The starting design was a nanobody of 122 residues directed against a NifU-family SUF system FeS assembly protein from Lactobacillaceae, possibly a single domain of it. Residues are numbered sequentially along each chain, not by an antibody scheme. All structures and effects on binding described here were computed, and none has been tested by experiment.

Target sequence: MGLAKLNELYKTVIIDHAQFPRHKGELADPTGEKRLKNPTCGDVIKVSVVVKDGQINDVAFDGSGCTISQASASLMTTVLIGKDVKTARKLILAFSKLISGDEIDDEDEELLGDAAIVGTVAEFPTRIKCAALAWHAMDEVLNEEGSGASD

Starting nanobody sequence: QVQLVESGGGLVQAGASLRLSCAASGSVDSFAVSIFGWYRQAPGKQRELVAAILVSTDITNYADSVKGRFTISRDRAKNMVYLQMNSLKPEDTAVYYCNFRYRRGGKLEHSWGQGTQVTVSS

Predicted structure:
Amino acid sequence: MGLAKLNELYKTVIIDHAQFPRHKGELADPTGEKRLKNPTCGDVIKVSVVVKDGQINDVAFDGSGCTISQASASLMTTVLIGKDVKTARKLILAFSKLISGDEIDDEDEELLGDAAIVGTVAEFPTRIKCAALAWHAMDEVLNEEGSGASD
Amino acid sequence: QVQLVESGGGLVQAGASLRLSCAASGSVDSFAVSIFGWYRQAPGKQRELVAAILVSTDITNYADSVKGRFTISRDRAKNMVYLQMNSLKPEDTAVYYCNFRYRRGGKLEHSWGQGTQVTVSS
């Protein structure tokens, strides 16, 4: 009785983020954008950011896909808005480790917050790719922001 | 660490209501994916989950045997967790425990209260 009921709690959070996504849409004046497609299932996620002085001031996502990819993107925005780019990149790596079943630092897990729930529902290899799509897009856009040597 | 103290148990007649309280001390918001739960254990039976609430969102779940009769809730300002028990039945007789489930060091951990006795007479 107990484990099944706790798993339903986790699923409820995932469904909530898929049905009522946080920060889904467009940004008026983004400093970077990246669109990725999962060729296996056809999920498409676009991530838009405003990065200023090494801080992530805003994040939005858009696109279409399965419940897991949409919920993961929604959760990602709640985690990364307000973080500096270095911390955000560390958390992106921590999320990748978490959904692959690897151990992560307690501090990183705490900062991931509810996004850590995705690790409890990603049970098949194809779901791992769905869970990771938005975070990979975010990693790529942050690499482009950091590789921009324009002063 | 989170420490838990239950109160509100007692002896009541079938059909009555009781409200259990759980005072939590410590920082509950510093843990990812943490859950407050009420468990119960009747004599000769295994401890079972009755109700749970996810700390970050207040989303809840219930055992089938209590759904519609019991309500778990939180007062965040007072760091309290409640179990409102309506339409009590003799089979609800048990020791009720407050629980806080959290992650530390990559492991799932639990903090337990001491328990409070609920006895429902027929």

The nanobody sat on a largely helical surface. Along the target's N-terminal helix, binder I35 packed against L6, L9 and Y10, L49 against G2, K5 and L6, L54 against V13, and I59 against L9 and T12. Binder N61, Y62 and D64 made polar contacts around target K5, while binder R101 reached L6 and Y10. On a neighbouring patch, binder A32 and V33 lay against target E109, G113, A116 and I117, and binder S56, R103 and G105 engaged the acidic target residues D114, E109 and D106, respectively. Each variant was compared with the baseline, the best design up to that point.

## Variant 1: A52Y and I59Y

Relative to the baseline, A52Y with I59Y was predicted to weaken the association with the target. In CDR2, A52 had grazed target L6 and L9, and I59 had rested on L9 and T12. The variant could not be placed reliably, so its contacts were unknown. The aromatic rings may have crowded the helix, although neither mutation was tested alone.

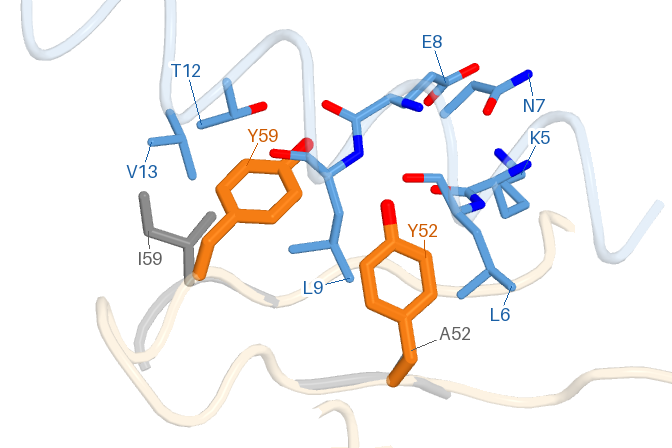
A52Y and I59Y are overlaid on the earlier pose near target L6, L9 and T12, with old side chains in gray, new ones in orange and target residues in blue. Only one of the repeated predictions is pictured each time, with dashes for its possible hydrogen bonds; the discussion ignores those that don't recur across predictions.

## Variant 2: S30T

S30T was predicted to roughly match the baseline, which was retained. S30, in CDR1, had only brushed target E110, and threonine made no persistent contact. Elsewhere, binder A32 lost its packing on target E109 and binder Y62 its backbone hydrogen bond to K5, at little apparent cost.

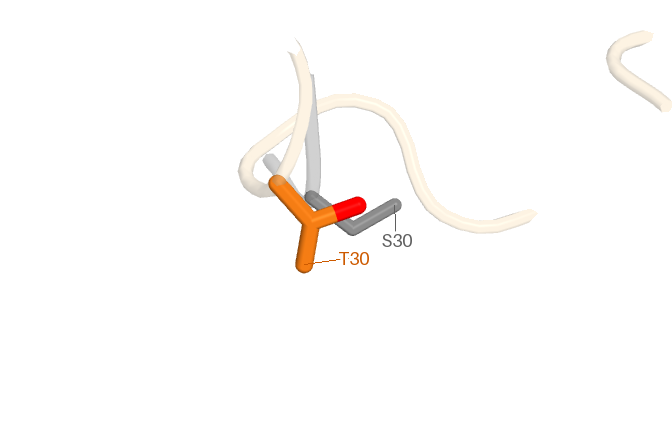
S30T is shown with the old binder overlaid on the new pose and no target residue near enough to draw.

## Variant 3: A52D and I59Y

For A52D with I59Y, predicted binding was lower. No dependable pose emerged to replace the contacts of A52 and I59 with the target helix. Aspartate would bring a charge next to the nonpolar target residues L6 and L9, which is usually costly. However, both variants at position 52 also carried I59Y, so that tyrosine could equally have accounted for both results.

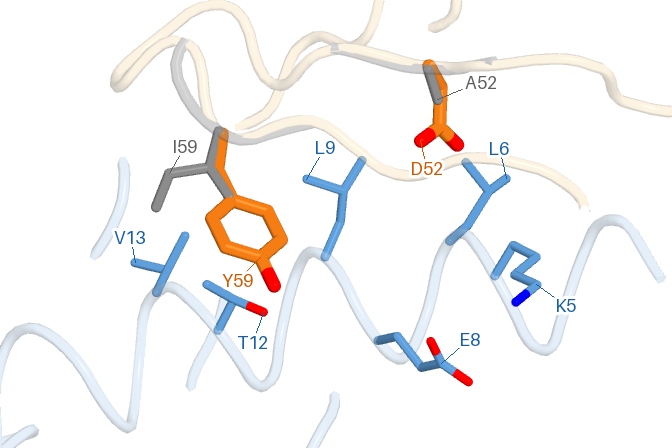
A52D and I59Y are overlaid on the earlier pose beside target L6, L9 and T12.

## Variant 4: R103E

R103E weakened the modelled association relative to the baseline. In CDR3, R103 had packed against target E109 and formed a salt bridge with it, whereas the glutamate variant had no well-defined placement. Reversing the charge probably turned an attraction into a repulsion on this acidic patch.

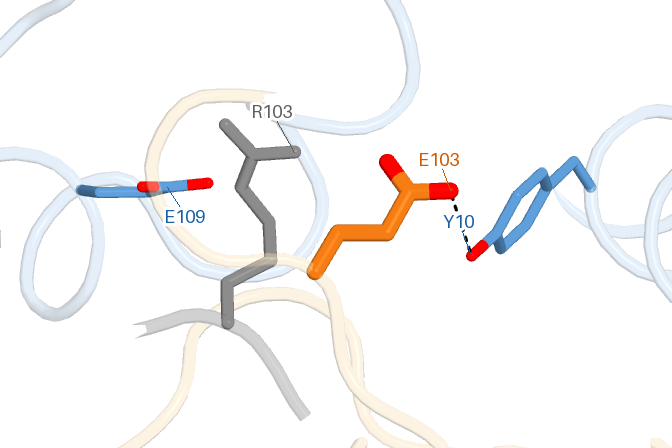
R103E is shown with target Y10 and E109.

## Variant 5: V33F

V33F was predicted to underperform the baseline. The CDR1 valine had packed against target A116 and I117, and with phenylalanine the position of the binder became uncertain. The space beside this helix was probably too shallow for an aromatic ring.

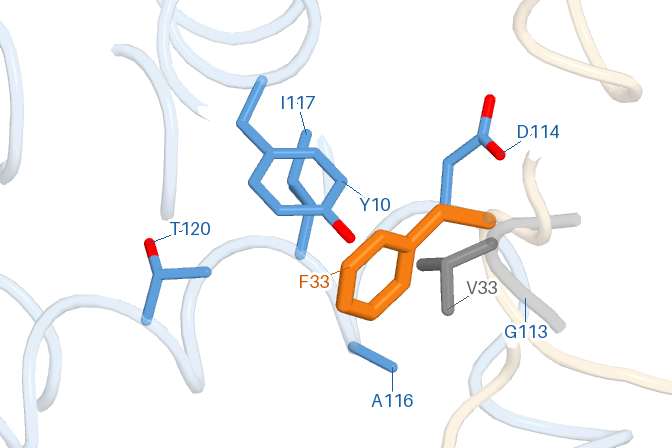
V33F is shown among target Y10, G113, A116 and I117.

## Variant 6: S30L and N61R

For S30L with N61R, computed binding was lower, and no convincing pose was found. S30 had been marginal, but N61 in CDR2 had hydrogen-bonded to target E8 and the backbone of K5 while packing on L9. A long, positive arginine could have disrupted this arrangement and repelled K5. That made N61R the likelier cause, although the mutations were not separated.

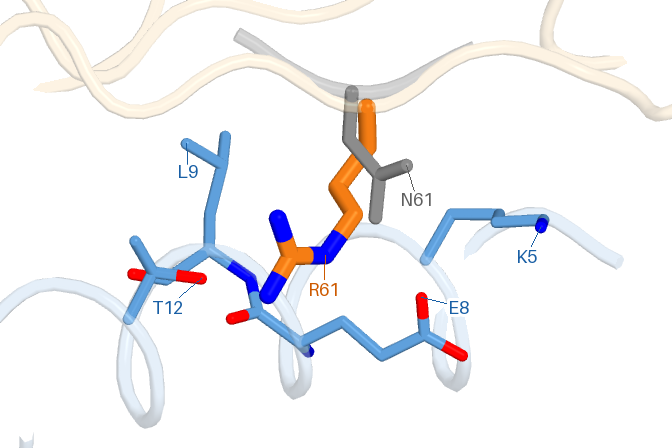
N61R is overlaid on the earlier pose beside target K5, E8 and L9.

## Variant 7: V33A

Relative to the baseline, V33A was predicted to strengthen the association, and it was carried forward. Alanine gave up valine's packing on target A116, kept that on I117 and gained a backbone hydrogen bond to Y10. Together with V33F, this suggested a tight site where a smaller side chain let the main chain approach the target.

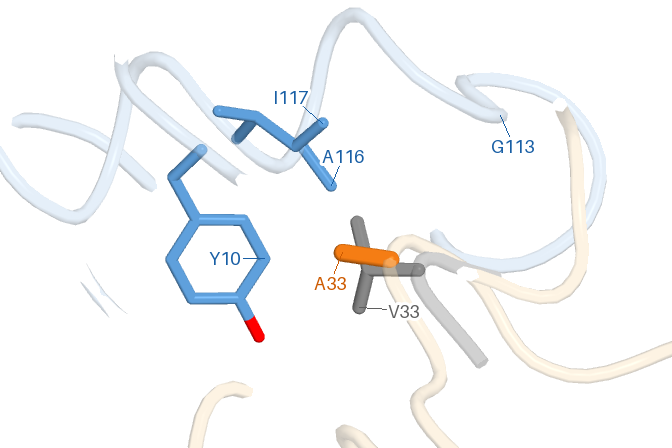
V33A is shown with target Y10, A116 and I117.

## Variant 8: G105I

G105I fell short of the baseline in the predictions. The backbone of this CDR3 glycine had hydrogen-bonded to target D106 and E109, and the isoleucine variant settled into no reliable pose. A bulky, branched, nonpolar side chain may have distorted the loop or obstructed its approach to the carboxylates.

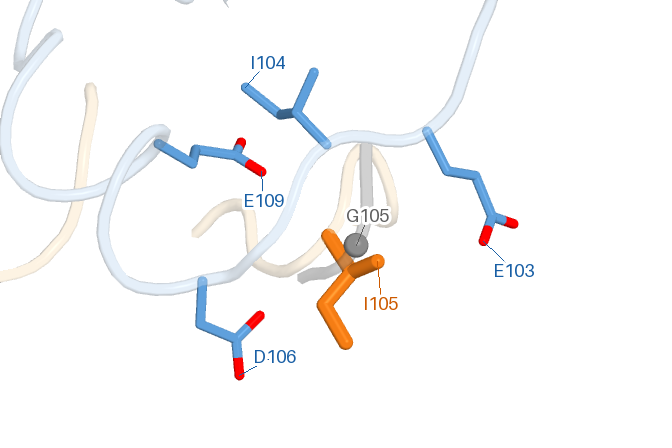
G105I is shown beside target D106 and E109.

## Variant 9: F31Y

For F31Y, predicted binding was higher, and the mutation joined V33A in the baseline. Neither phenylalanine nor tyrosine at this CDR1 position made lasting contact with the target, so the contacts did not explain the gain.

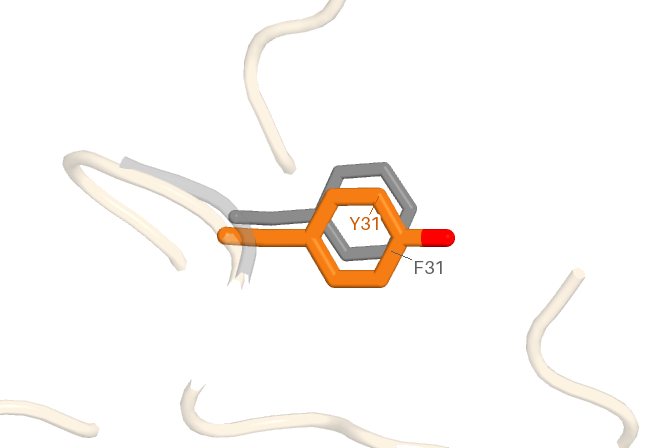
F31Y is shown with no target residue within drawing distance.

## Variant 10: I59R

I59R greatly strengthened the modelled association relative to the baseline and was adopted. Isoleucine had packed on target L9 and T12, whereas arginine packed on T12 alone. The hydrogen bond from binder R101 to target Y10, seen in the starting design but absent from this baseline, also returned. A flexible side chain may have let the interface settle more comfortably, but the contacts hardly accounted for so large a gain.

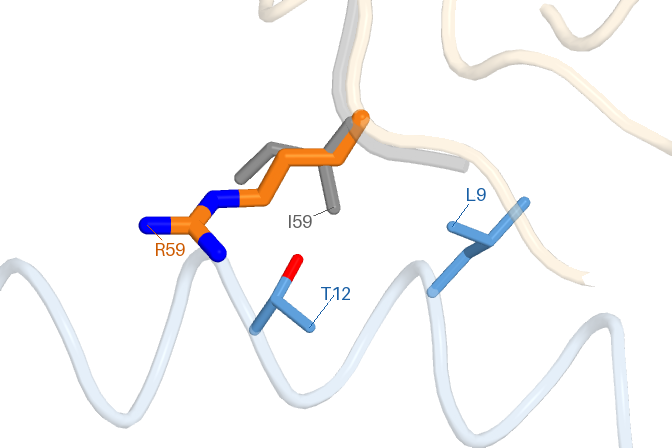
I59R is shown with target L9 and T12.

## Variant 11: G106W

G106W was predicted to underperform the baseline by a wide margin. The backbone of binder G106 had hydrogen-bonded to target E109. Tryptophan instead packed on target G101 and hydrogen-bonded to its backbone. The bonds from binder R101 to target Y10 and from binder G105 to target D106 disappeared, and a new salt bridge between binder R59 and target D16 did not compensate. The large ring probably displaced CDR3.

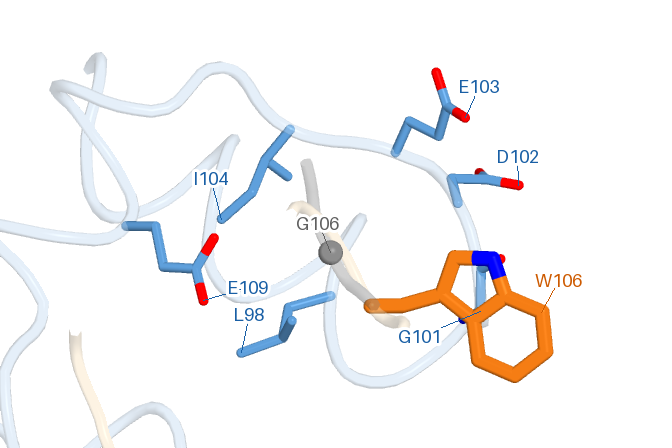
Binder mutation G106W is shown with target L98, G101 and E109.

## Variant 12: R59L and R101Y

For R59L with R101Y, computed binding was higher, and the pair entered the baseline. Leucine preserved the packing on target T12. In CDR3, Y101 kept arginine's contact with target L6 and exchanged the hydrogen bond to Y10 for packing against it, while binder L54 lost a contact with L9. An aromatic ring plausibly suited this hydrophobic surface, but the gain could not be assigned to either mutation alone.

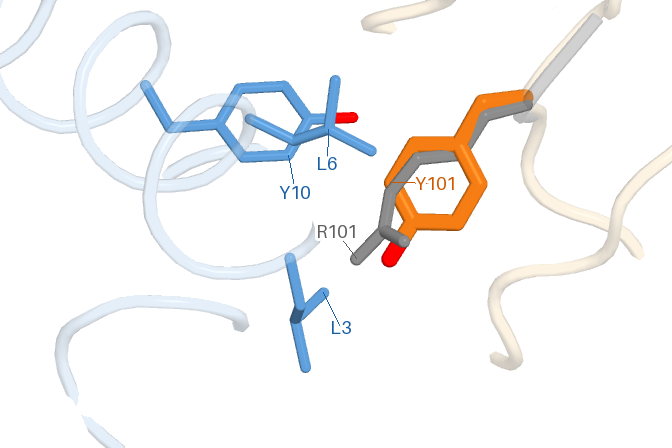
R101Y is shown with target L3, L6 and Y10.

## Variant 13: S30Q

Relative to the baseline, S30Q left the predicted association essentially unchanged and was not kept. Glutamine packed on target E110, which serine had scarcely reached. As with S30T, the result suggested that this peripheral position contributed little.

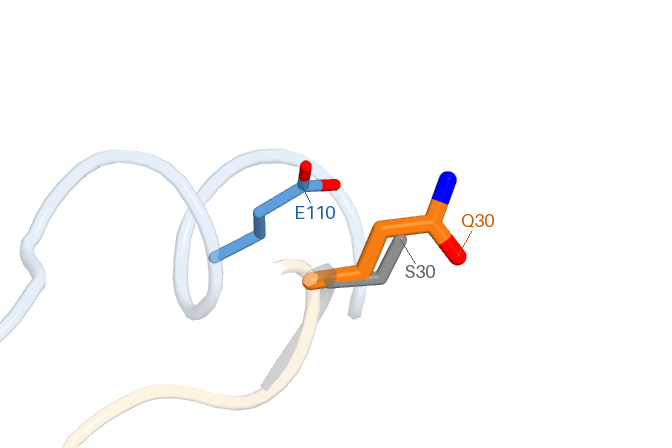
S30Q is shown beside target E110.

## Variant 14: L59P

L59P was predicted to underperform the baseline. Leucine had packed on target T12, whereas proline touched L9 instead. Its short ring may have been unable to reach T12, and its constrained backbone may also have altered the end of CDR2.

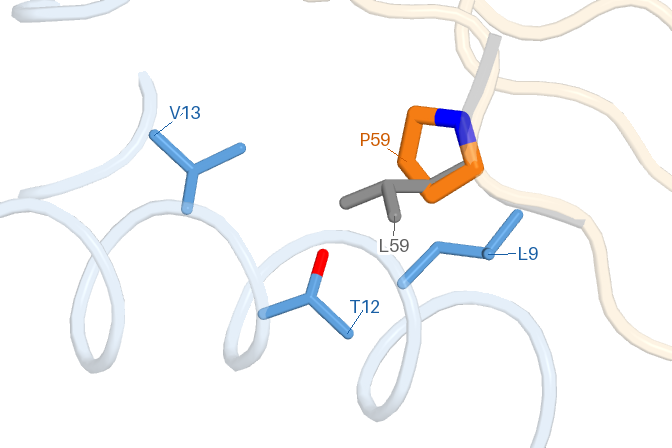
L59P is shown with target L9, T12 and V13.

## Variant 15: A33P and S56T

For A33P with S56T, predicted binding was much lower, and the pose was unresolved. A33 had packed on target I117 and made a backbone hydrogen bond to Y10, while S56 in CDR2 had hydrogen-bonded to D114. Proline lacks an amide hydrogen and restricts the main chain, so it may have broken the Y10 interaction. Threonine retains a hydroxyl, but its added methyl group could not be excluded as a cause.

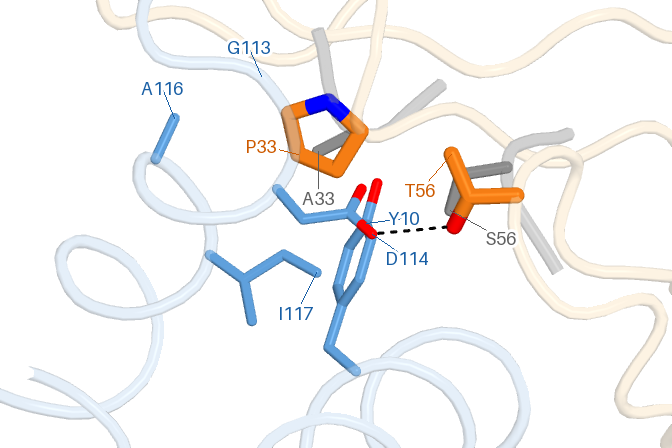
A33P and S56T are shown with target Y10, D114 and I117.

## Variant 16: G105S

G105S made little difference to the modelled association, and the baseline stood. Serine kept the backbone hydrogen bonds to target D106 and E109 and added a side-chain bond to D106. Compared with G105I, this suggested room for a small polar residue, although the extra bond brought no clear benefit.

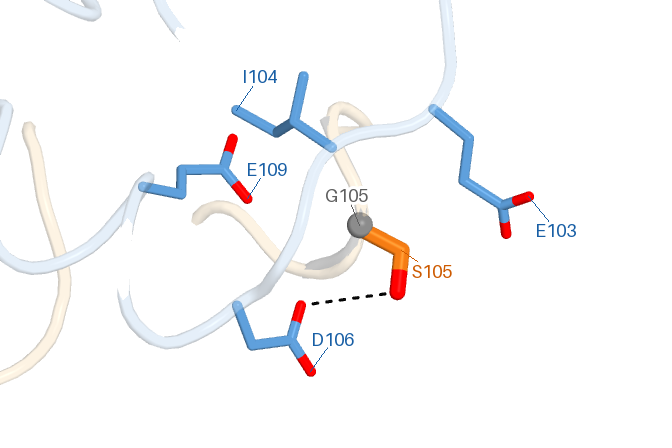
G105S is shown beside target D106 and E109.

## The resulting design and the target's preferences

The best design was that of variant 12, which differed from the start by F31Y, V33A, I59L and R101Y. It had a confidently modelled interface and was predicted to bind far better than the starting nanobody.

Final nanobody sequence: QVQLVESGGGLVQAGASLRLSCAASGSVDSYAASIFGWYRQAPGKQRELVAAILVSTDLTNYADSVKGRFTISRDRAKNMVYLQMNSLKPEDTAVYYCNFYYRRGGKLEHSWGQGTQVTVSS

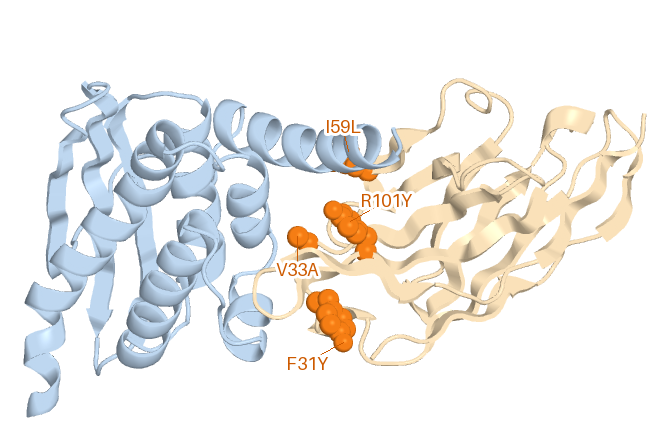
The final complex is shown with the target in pale blue, the binder in pale orange and side chains that differ from the start as orange spheres.

The predictions favored nonpolar cover for target L6, L9 and Y10, supplied by binder I35, L49, L54 and Y101. At binder position 59, they favored a side chain that reached target T12, with arginine preferred to isoleucine and leucine successful alongside Y101. Position 33 was best with alanine, packed on target I117 with its backbone bonded to Y10. Tyrosine was preferred at position 31 for unexplained reasons, while position 30 offered little.

Around this core, the favored designs kept binder N61 and D64 at target K5, S56 at D114 and a positive R103 at E109. They also kept small residues at binder positions 105 and 106, whose backbones met the acidic patch. The predictions argued against bulk at binder positions 33, 105 and 106, a negative charge at 103 and proline at 59. A52Y, A52D, I59Y, S30L, N61R, A33P and S56T appeared only in unfavorable pairs, and so warranted caution without being individually ruled out.